# Mutating a nanobody against a MarR family regulator

The surface this nanobody covers lies on a MarR family transcriptional regulator from Bacillaceae. It combines a loop bearing two acidic residues, a neighbouring strand, and the end of a helix with acidic, aromatic and polar side chains.

Target sequence: MPITTRRIYEDPSKDDGLRILVDGIWPRGVSKGKAQLDEWLKSVAPSKELRQWFNHENDKFEEFERLYTKELENDQKKQEGFQTLKEYAQDQKVTILFGSKETTYNHANVLARLLKENR

Starting nanobody: QVQLQESGGGLVQAGGSLRLSCAASGQTSSLKSIGWFRQAPGKEREFVALIIFFGDRTYYADSVQGRFTISRDNAETTVYLQMNSLKPEDTAVYYCAAALRLPRYDAGKYDYWGQGTQVTVSS

Folding the sequences together gives this model.
């Protein structure tokens, strides 16, 4: 089934399928009712330490991707969260939501790429 | 373990209303959704409605859209199905089902099931 990424601040679409937020912290300025989320899968978010190190610096993205992938492989809660996304994507369209203004170099796109590779 | 008990079924004239309840007990904090399915004699079990607990987001089968409303009482972990404008075609045993994941319409992926309550709609 299709996997897409969208900013949580974009209007929800009936074509989104499951709407799953993957940020570790609730995005500023978003009400729960307006977001129309099916799940906040907080557990898959990058660690606080990795997020602070990355600090939205796009030139670090290649290393961020490697480190985040290792977190997903080695942290039990992140493994379980990633497996949950993988299972959903087998049966349903999944839209992975994120808050960052950076729409390319972000953890949501890392997750989407990994899910597509592991299908 | 989670136990589910349906109530509120019965006999009603076409055009009438019924309200079904699904009471969940046990280790309910891990549940992510409760849905209603129904099975008429000689037919397969079919999806009716579901509520996803995180945002109280609801989904309905096309055949009941606009007539049925699913809701819940957060304090008691009870889910309701308000059925309005009932038709003879709505006659079935209604089952509530609960899930630890978000299976949506896939009955085979629900983790817990109630025993069912009969709804009969006479013409």
């Amino acid at each position: 089934m299709p996997i897409t990424t969208r900013r949580i601040y974009e209007d929800p679409s009936k074509d989104d399928g499951l709407r799953i937020l993957v940020d570790g912290i609730w995005p500023r300025g978003v009400s729960k009712g307006k977001a129309q989320l099916d799940e906040w899968l907080k557990s898959v978010a990058p660690s606080k330490e990795l997020r602070q190190w990355f600090n939205h610096e796009n030139d670090k993205f290649e290393e961020f991707e490697r480190l985040y992938t290792k977190e997903l492989e080695n942290d039990q809660k992140k493994q379980e969260g990633f497996q949950t996304l993988k299972e959903y994507a087998q049966d349903q369209k999944v839209t992975i939501l994120f808050g960052s203004k950076e729409t390319t170099y972000n953890h949501a796109n890392v997750l989407a790429r990994l899910l597509k590779e592991n299908r | 373990q989670v136990q589910l008990q349906e109530s509120g079924g019965g006999l009603v004239q076409a055009g009438g209303s019924l309200r079904l309840s699904c009471a969940a007990s046990g280790q309910t904090s891990s549940l992510k959704s409760i849905g209603w399915f129904r099975q008429a004699p000689g037919k397969e079990r079919e999806f009716v409605a579901l509520i996803i607990f995180f945002g109280d987001r609801t989904y309905y089968a096309d055949s009941v859209q606009g007539r049925f409303t699913i809701s819940r009482d957060n304090a008691e972990t009870t889910v309701y199905l308000q059925m309005n404008s009932l038709k003879p075609e709505d006659t079935a045993v209604y089952y509530c089902a609960a899930a630890l994941r978000l299976p949506r319409y896939d009955a085979g992926k629900y983790d817990y099931w109630g025993q069912g309550t009969q709804v009969t709609v006479s013409s």

Every structure and binding outcome here comes from computation, and none from experiment. Residues are numbered sequentially along each chain, without an antibody numbering scheme.

The nanobody's CDR2 lies against the target's Gln36 to Trp40 loop, while CDR3 meets Leu18 and the stretch from Thr84 to Gln92. Each design adds one mutation to the baseline, the best sequence so far.

## Design 1: K109R

Lys109 in CDR3 forms a salt bridge with the target's Asp91. With arginine in its place, the design ranks lower and is set aside.

No reliable pose emerges. Arginine keeps the positive charge, so its larger, flatter tip may be the difficulty.

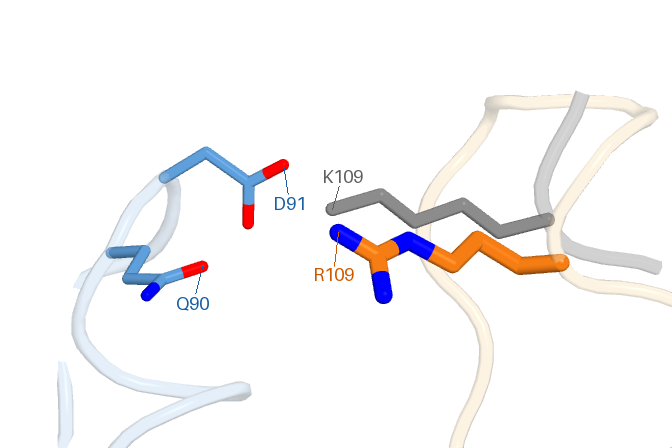
K109R near the target's Gln90 and Asp91, with the old side chain gray, the new one orange and target residues blue. Each close-up shows one of several predicted models, with close polar atoms joined by dashes; the text counts only contacts that most of the models share.

## Design 2: F54V

Phe54 in CDR2 rests against the target's Trp26, Lys32, Leu37, Asp38, Glu39 and Trp40. Changing it to valine makes the modelled interface deteriorate sharply.

The complex cannot be placed with confidence. Valine is hydrophobic, but probably too short to cover what the ring covers.

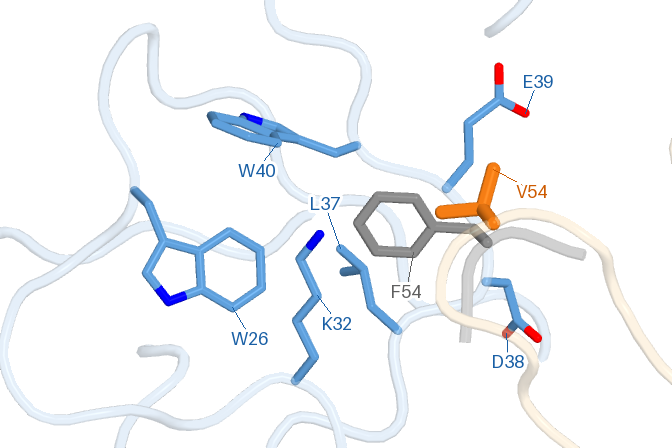
F54V beside the target's Trp26, Lys32 and Leu37 to Trp40.

## Design 3: R104S

Arg104 in CDR3 lies against the target's Leu18 and Gln92 and hydrogen-bonds to the latter. A serine here ranks far lower.

The prediction settles on no dependable pose, perhaps because serine lacks the reach to make those contacts.

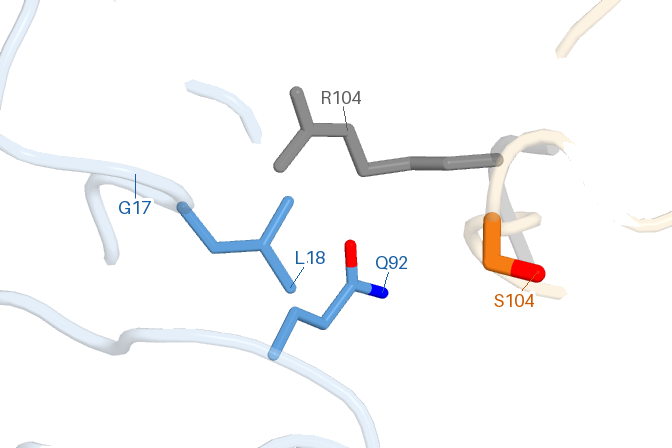
R104S with the target's Gly17, Leu18 and Gln92.

## Design 4: F54D

Aspartate replaces the nanobody's Phe54, whose ring spans the patch between the target's Trp26 and Trp40. The design falls far below the baseline.

Its binding mode is unresolved. Losing the ring is a likely cause, and a negative charge near the target's Asp38 and Glu39 may add repulsion.

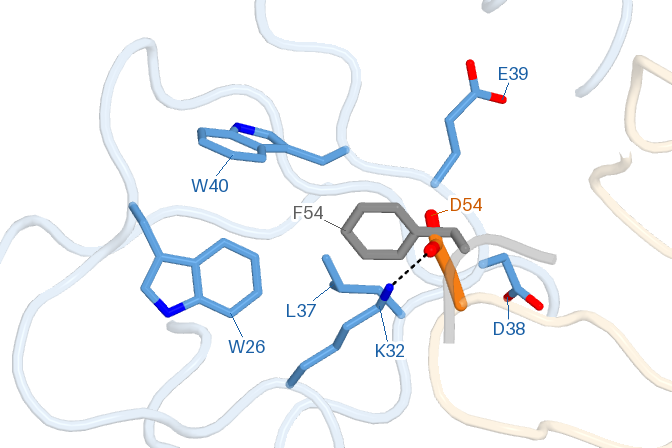
F54D with the target's Trp26, Lys32 and Leu37 to Trp40.

## Design 5: D106N

Asp106 in CDR3 sits close to another negative charge, the target's Asp91. With asparagine, the modelled interface improves, and D106N enters the baseline.

Asn106 only grazes Asp91. An amide of nearly the same size but no charge probably helps by removing repulsion.

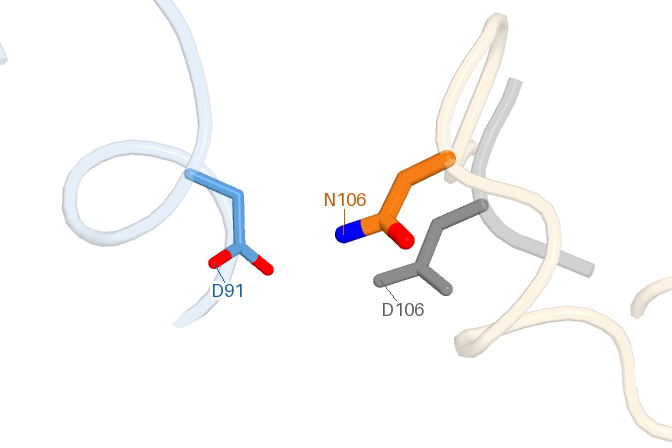
D106N next to the target's Asp91.

## Design 6: T58K

Thr58 in CDR2 has no consistent contact with the target. The lysine version ranks higher and becomes the baseline.

Lys58 makes no consistent contact either, though the backbone of the nanobody's Phe54 gains a hydrogen bond to the target's Lys32. The effect may be indirect, through loop shape or overall charge.

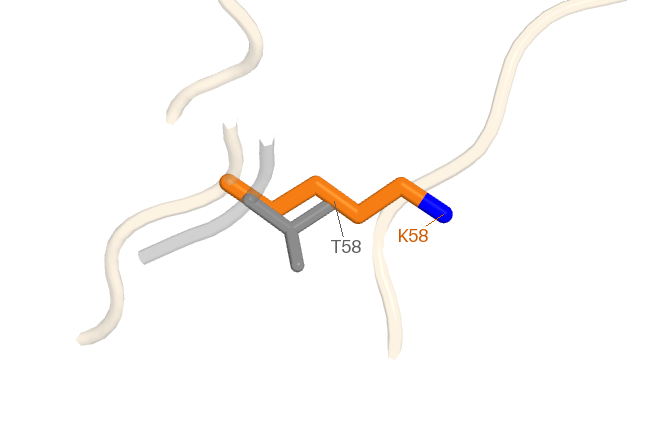
T58K, with no target residue close enough to be drawn.

## Design 7: R104F

Phenylalanine takes over from the nanobody's Arg104, which touches the target's Leu18 and hydrogen-bonds to Gln92. The modelled interface deteriorates markedly.

Phe104 still lies against both residues but cannot supply the hydrogen bond. Bulk alone appears insufficient here.

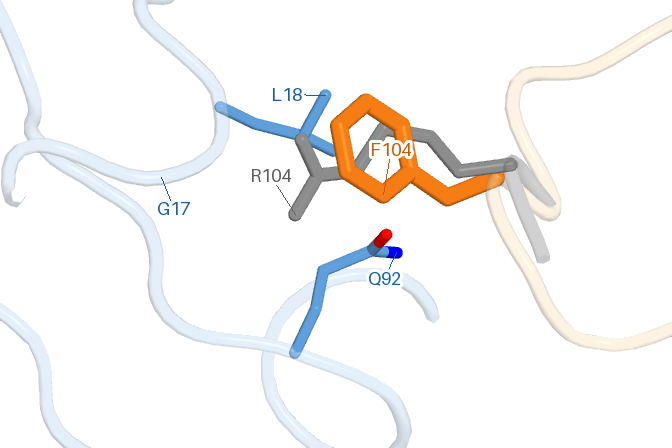
R104F beside the target's Gly17, Leu18 and Gln92.

## Design 8: P103D

Pro103 in CDR3 just brushes the target's Gln92. Mutating it to aspartate drops the design far down the ranking.

Asp103 brings a negative charge near the target's Asp91. The nanobody also loses Phe54's backbone hydrogen bond and Arg101's contact with the target's Tyr88. Repulsion and the loss of proline's rigidity could both contribute.

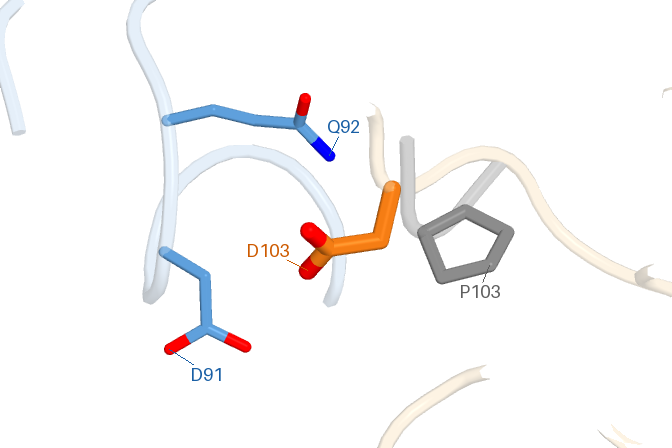
P103D near the target's Asp91 and Gln92.

## Design 9: L102I

Leu102 in CDR3 nestles against the target's Leu18, Asp38 and Tyr88, and its backbone hydrogen-bonds to Tyr88 and Gln92. Its isomer isoleucine ranks lower.

Ile102 keeps the packing partners but loses the hydrogen bond to Tyr88, and the backbone bond from the nanobody's Phe54 also disappears. Branching closer to the backbone may shift the loop.

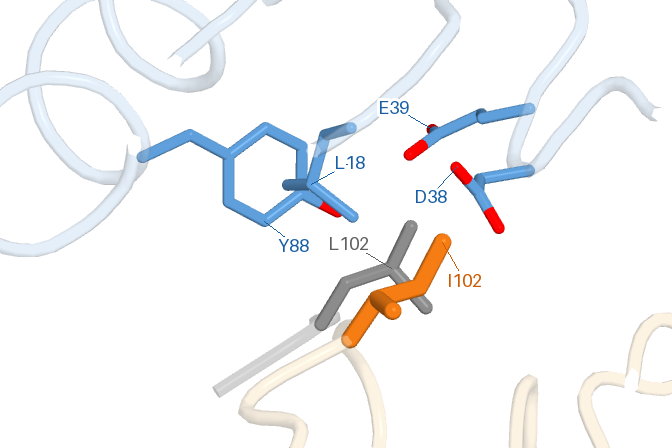
L102I among the target's Leu18, Asp38, Glu39 and Tyr88.

## Design 10: R104G

Glycine removes the nanobody's Arg104 side chain, which reaches the target's Leu18 and Gln92. The modelled interface deteriorates, though less than with serine or phenylalanine.

Gly104 retains only a faint contact with Gln92. All three replacements suggest that arginine's length and hydrogen bonding matter, but the contacts do not explain why glycine costs least.

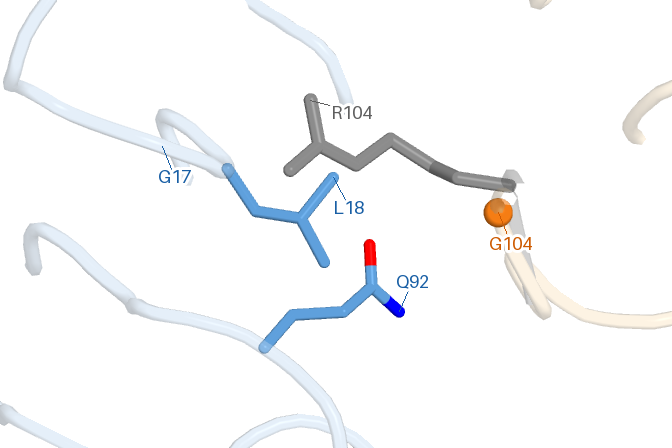
R104G with the target's Gly17, Leu18 and Gln92.

## Design 11: R101F

In the baseline, Arg101 of CDR3 forms a salt bridge with the target's Glu87 and leans on Tyr88. Phenylalanine here ranks much lower.

Phe101 touches Thr84 and Tyr88 on the target, while the salt bridge and the backbone bond from the nanobody's Phe54 are gone. The rigid ring may fit poorly against the helix.

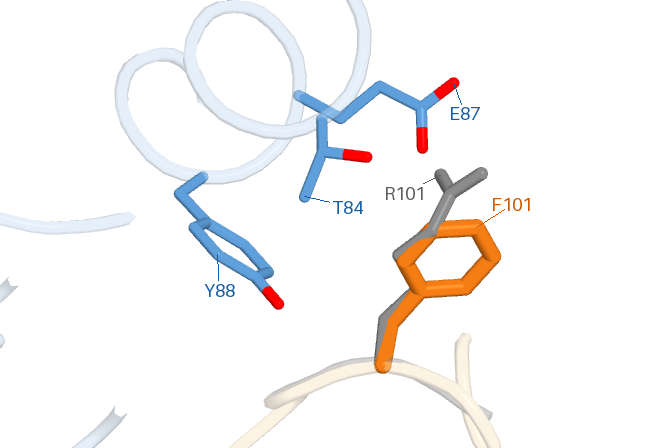
R101F against the target's Thr84, Glu87 and Tyr88.

## Design 12: R101L

The same Arg101, paired with the target's Glu87 and touching Tyr88, now becomes leucine. This design ranks higher, so R101L is carried forward.

Leu101 keeps the Tyr88 contact, and the nanobody's Lys109 gains a hydrogen bond to the target's Gln90. The salt bridge and Phe54's backbone bond vanish here too, so those losses alone cannot explain the phenylalanine result. A smaller aliphatic side chain probably fits better than a ring.

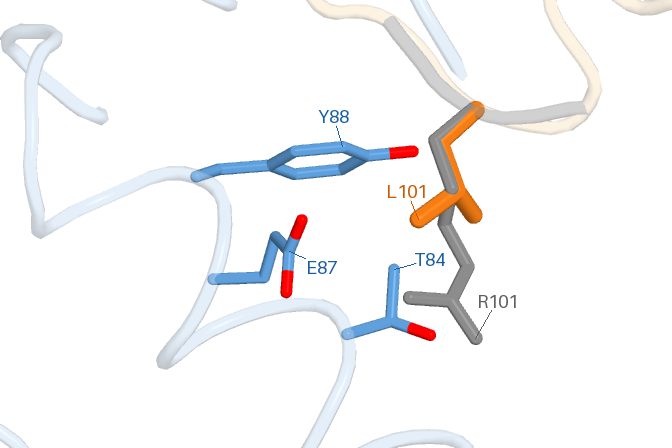
R101L against the target's Thr84, Glu87 and Tyr88.

## Design 13: G55A

Gly55 in CDR2 makes only glancing contact with the target's Lys32. Alanine improves the modelled interface and joins the baseline.

Ala55 rests on that lysine, and Phe54's backbone hydrogen bond to it returns. The nanobody's Arg57 loses a hydrogen bond to the target's Gln36 and its contact with Leu37. The added methyl group may outweigh this by filling a gap and steadying the loop.

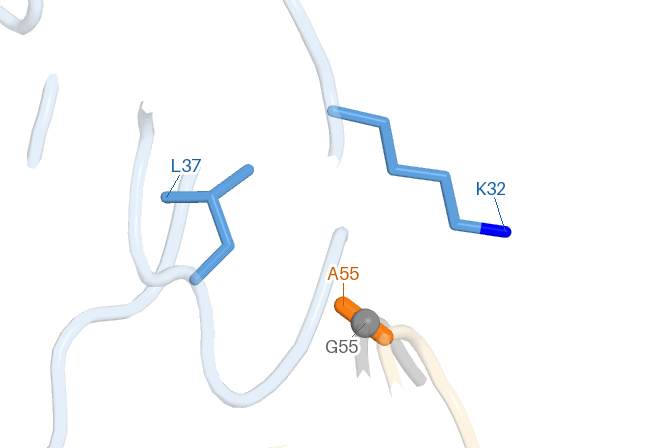
G55A beside the target's Lys32 and Leu37.

## Design 14: F54W

Tryptophan replaces the nanobody's Phe54, which covers the target's Trp26, Lys32 and Leu37 to Trp40. The ranking is essentially unchanged, and the baseline keeps phenylalanine.

Trp54 preserves the same contacts, including the backbone bond, and neighbouring Ala55 now touches the target's Asp38. Together with valine and aspartate, this suggests that the site needs an aromatic ring but gains little from a larger one.

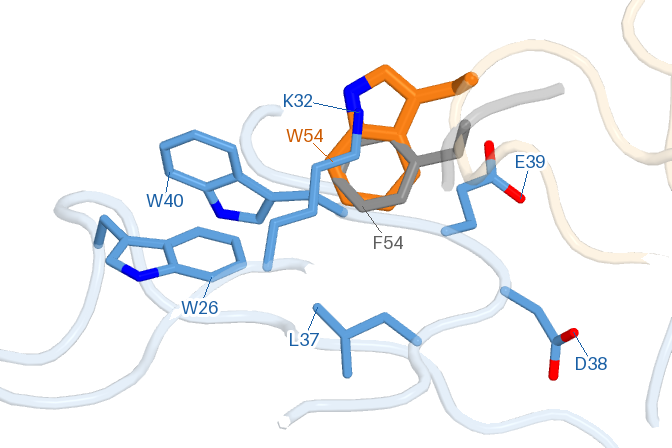
F54W with the target's Trp26, Lys32 and Leu37 to Trp40.

## Design 15: L101P

The nanobody's Leu101, which lies against the target's Tyr88, changes to proline. The modelled interface deteriorates severely.

No trustworthy pose remains. Proline has less reach and restricts the backbone, which may displace the adjacent Leu102.

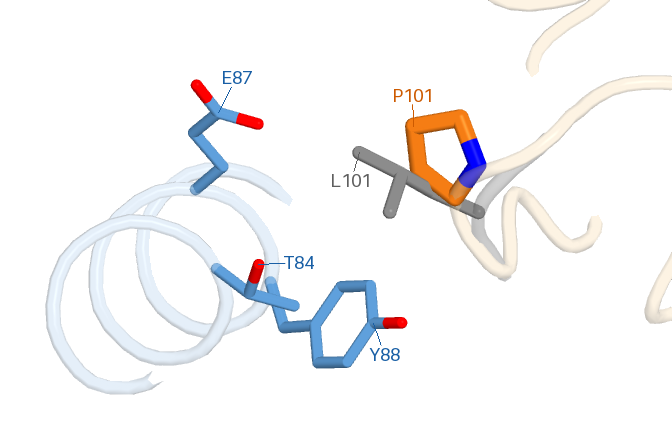
L101P near the target's Thr84, Glu87 and Tyr88.

## The final design: G55A/T58K/R101L/D106N

Design 13 is the best overall. It ranks far higher than the starting nanobody, and its interface is predicted with confidence.

Final nanobody: QVQLQESGGGLVQAGGSLRLSCAASGQTSSLKSIGWFRQAPGKEREFVALIIFFADRKYYADSVQGRFTISRDNAETTVYLQMNSLKPEDTAVYYCAAALLLPRYNAGKYDYWGQGTQVTVSS

In this model, the nanobody's Asn106 hydrogen-bonds to the target's Asp91, while Lys109 forms salt bridges with both Glu87 and Asp91.

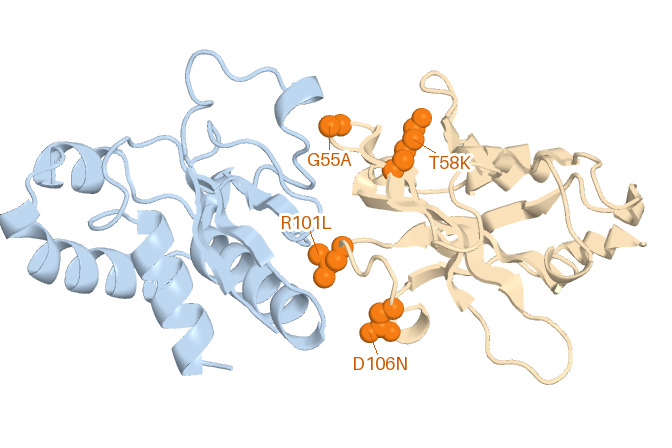
The final complex, with the target pale blue, the nanobody pale orange and the mutated side chains as orange spheres.

## What this target wants from a binder

In CDR2, the predictions favor an aromatic ring at position 54, with alanine at 55 against the target's Lys32. Lysine at 58 is favored for reasons that remain unclear. The nanobody's Lys32 pairs with the target's Glu39, and its Ile52, Arg57 and Tyr59 engage Asp38, although none of these is tested by mutation.

In CDR3, they favor leucines at 101 and 102 against the target's Tyr88, proline at 103, and arginine at 104 reaching Leu18 and Gln92. Near the target's Asp91, neutral asparagine suits position 106 and lysine suits 109.

The models argue against acidic side chains near the target's carboxylates, small residues at 54 or 104, phenylalanine at 101 or 104, and proline at 101. Even conservative swaps such as L102I and K109R weaken predicted binding, which suggests that shape matters here alongside charge and hydrophobicity.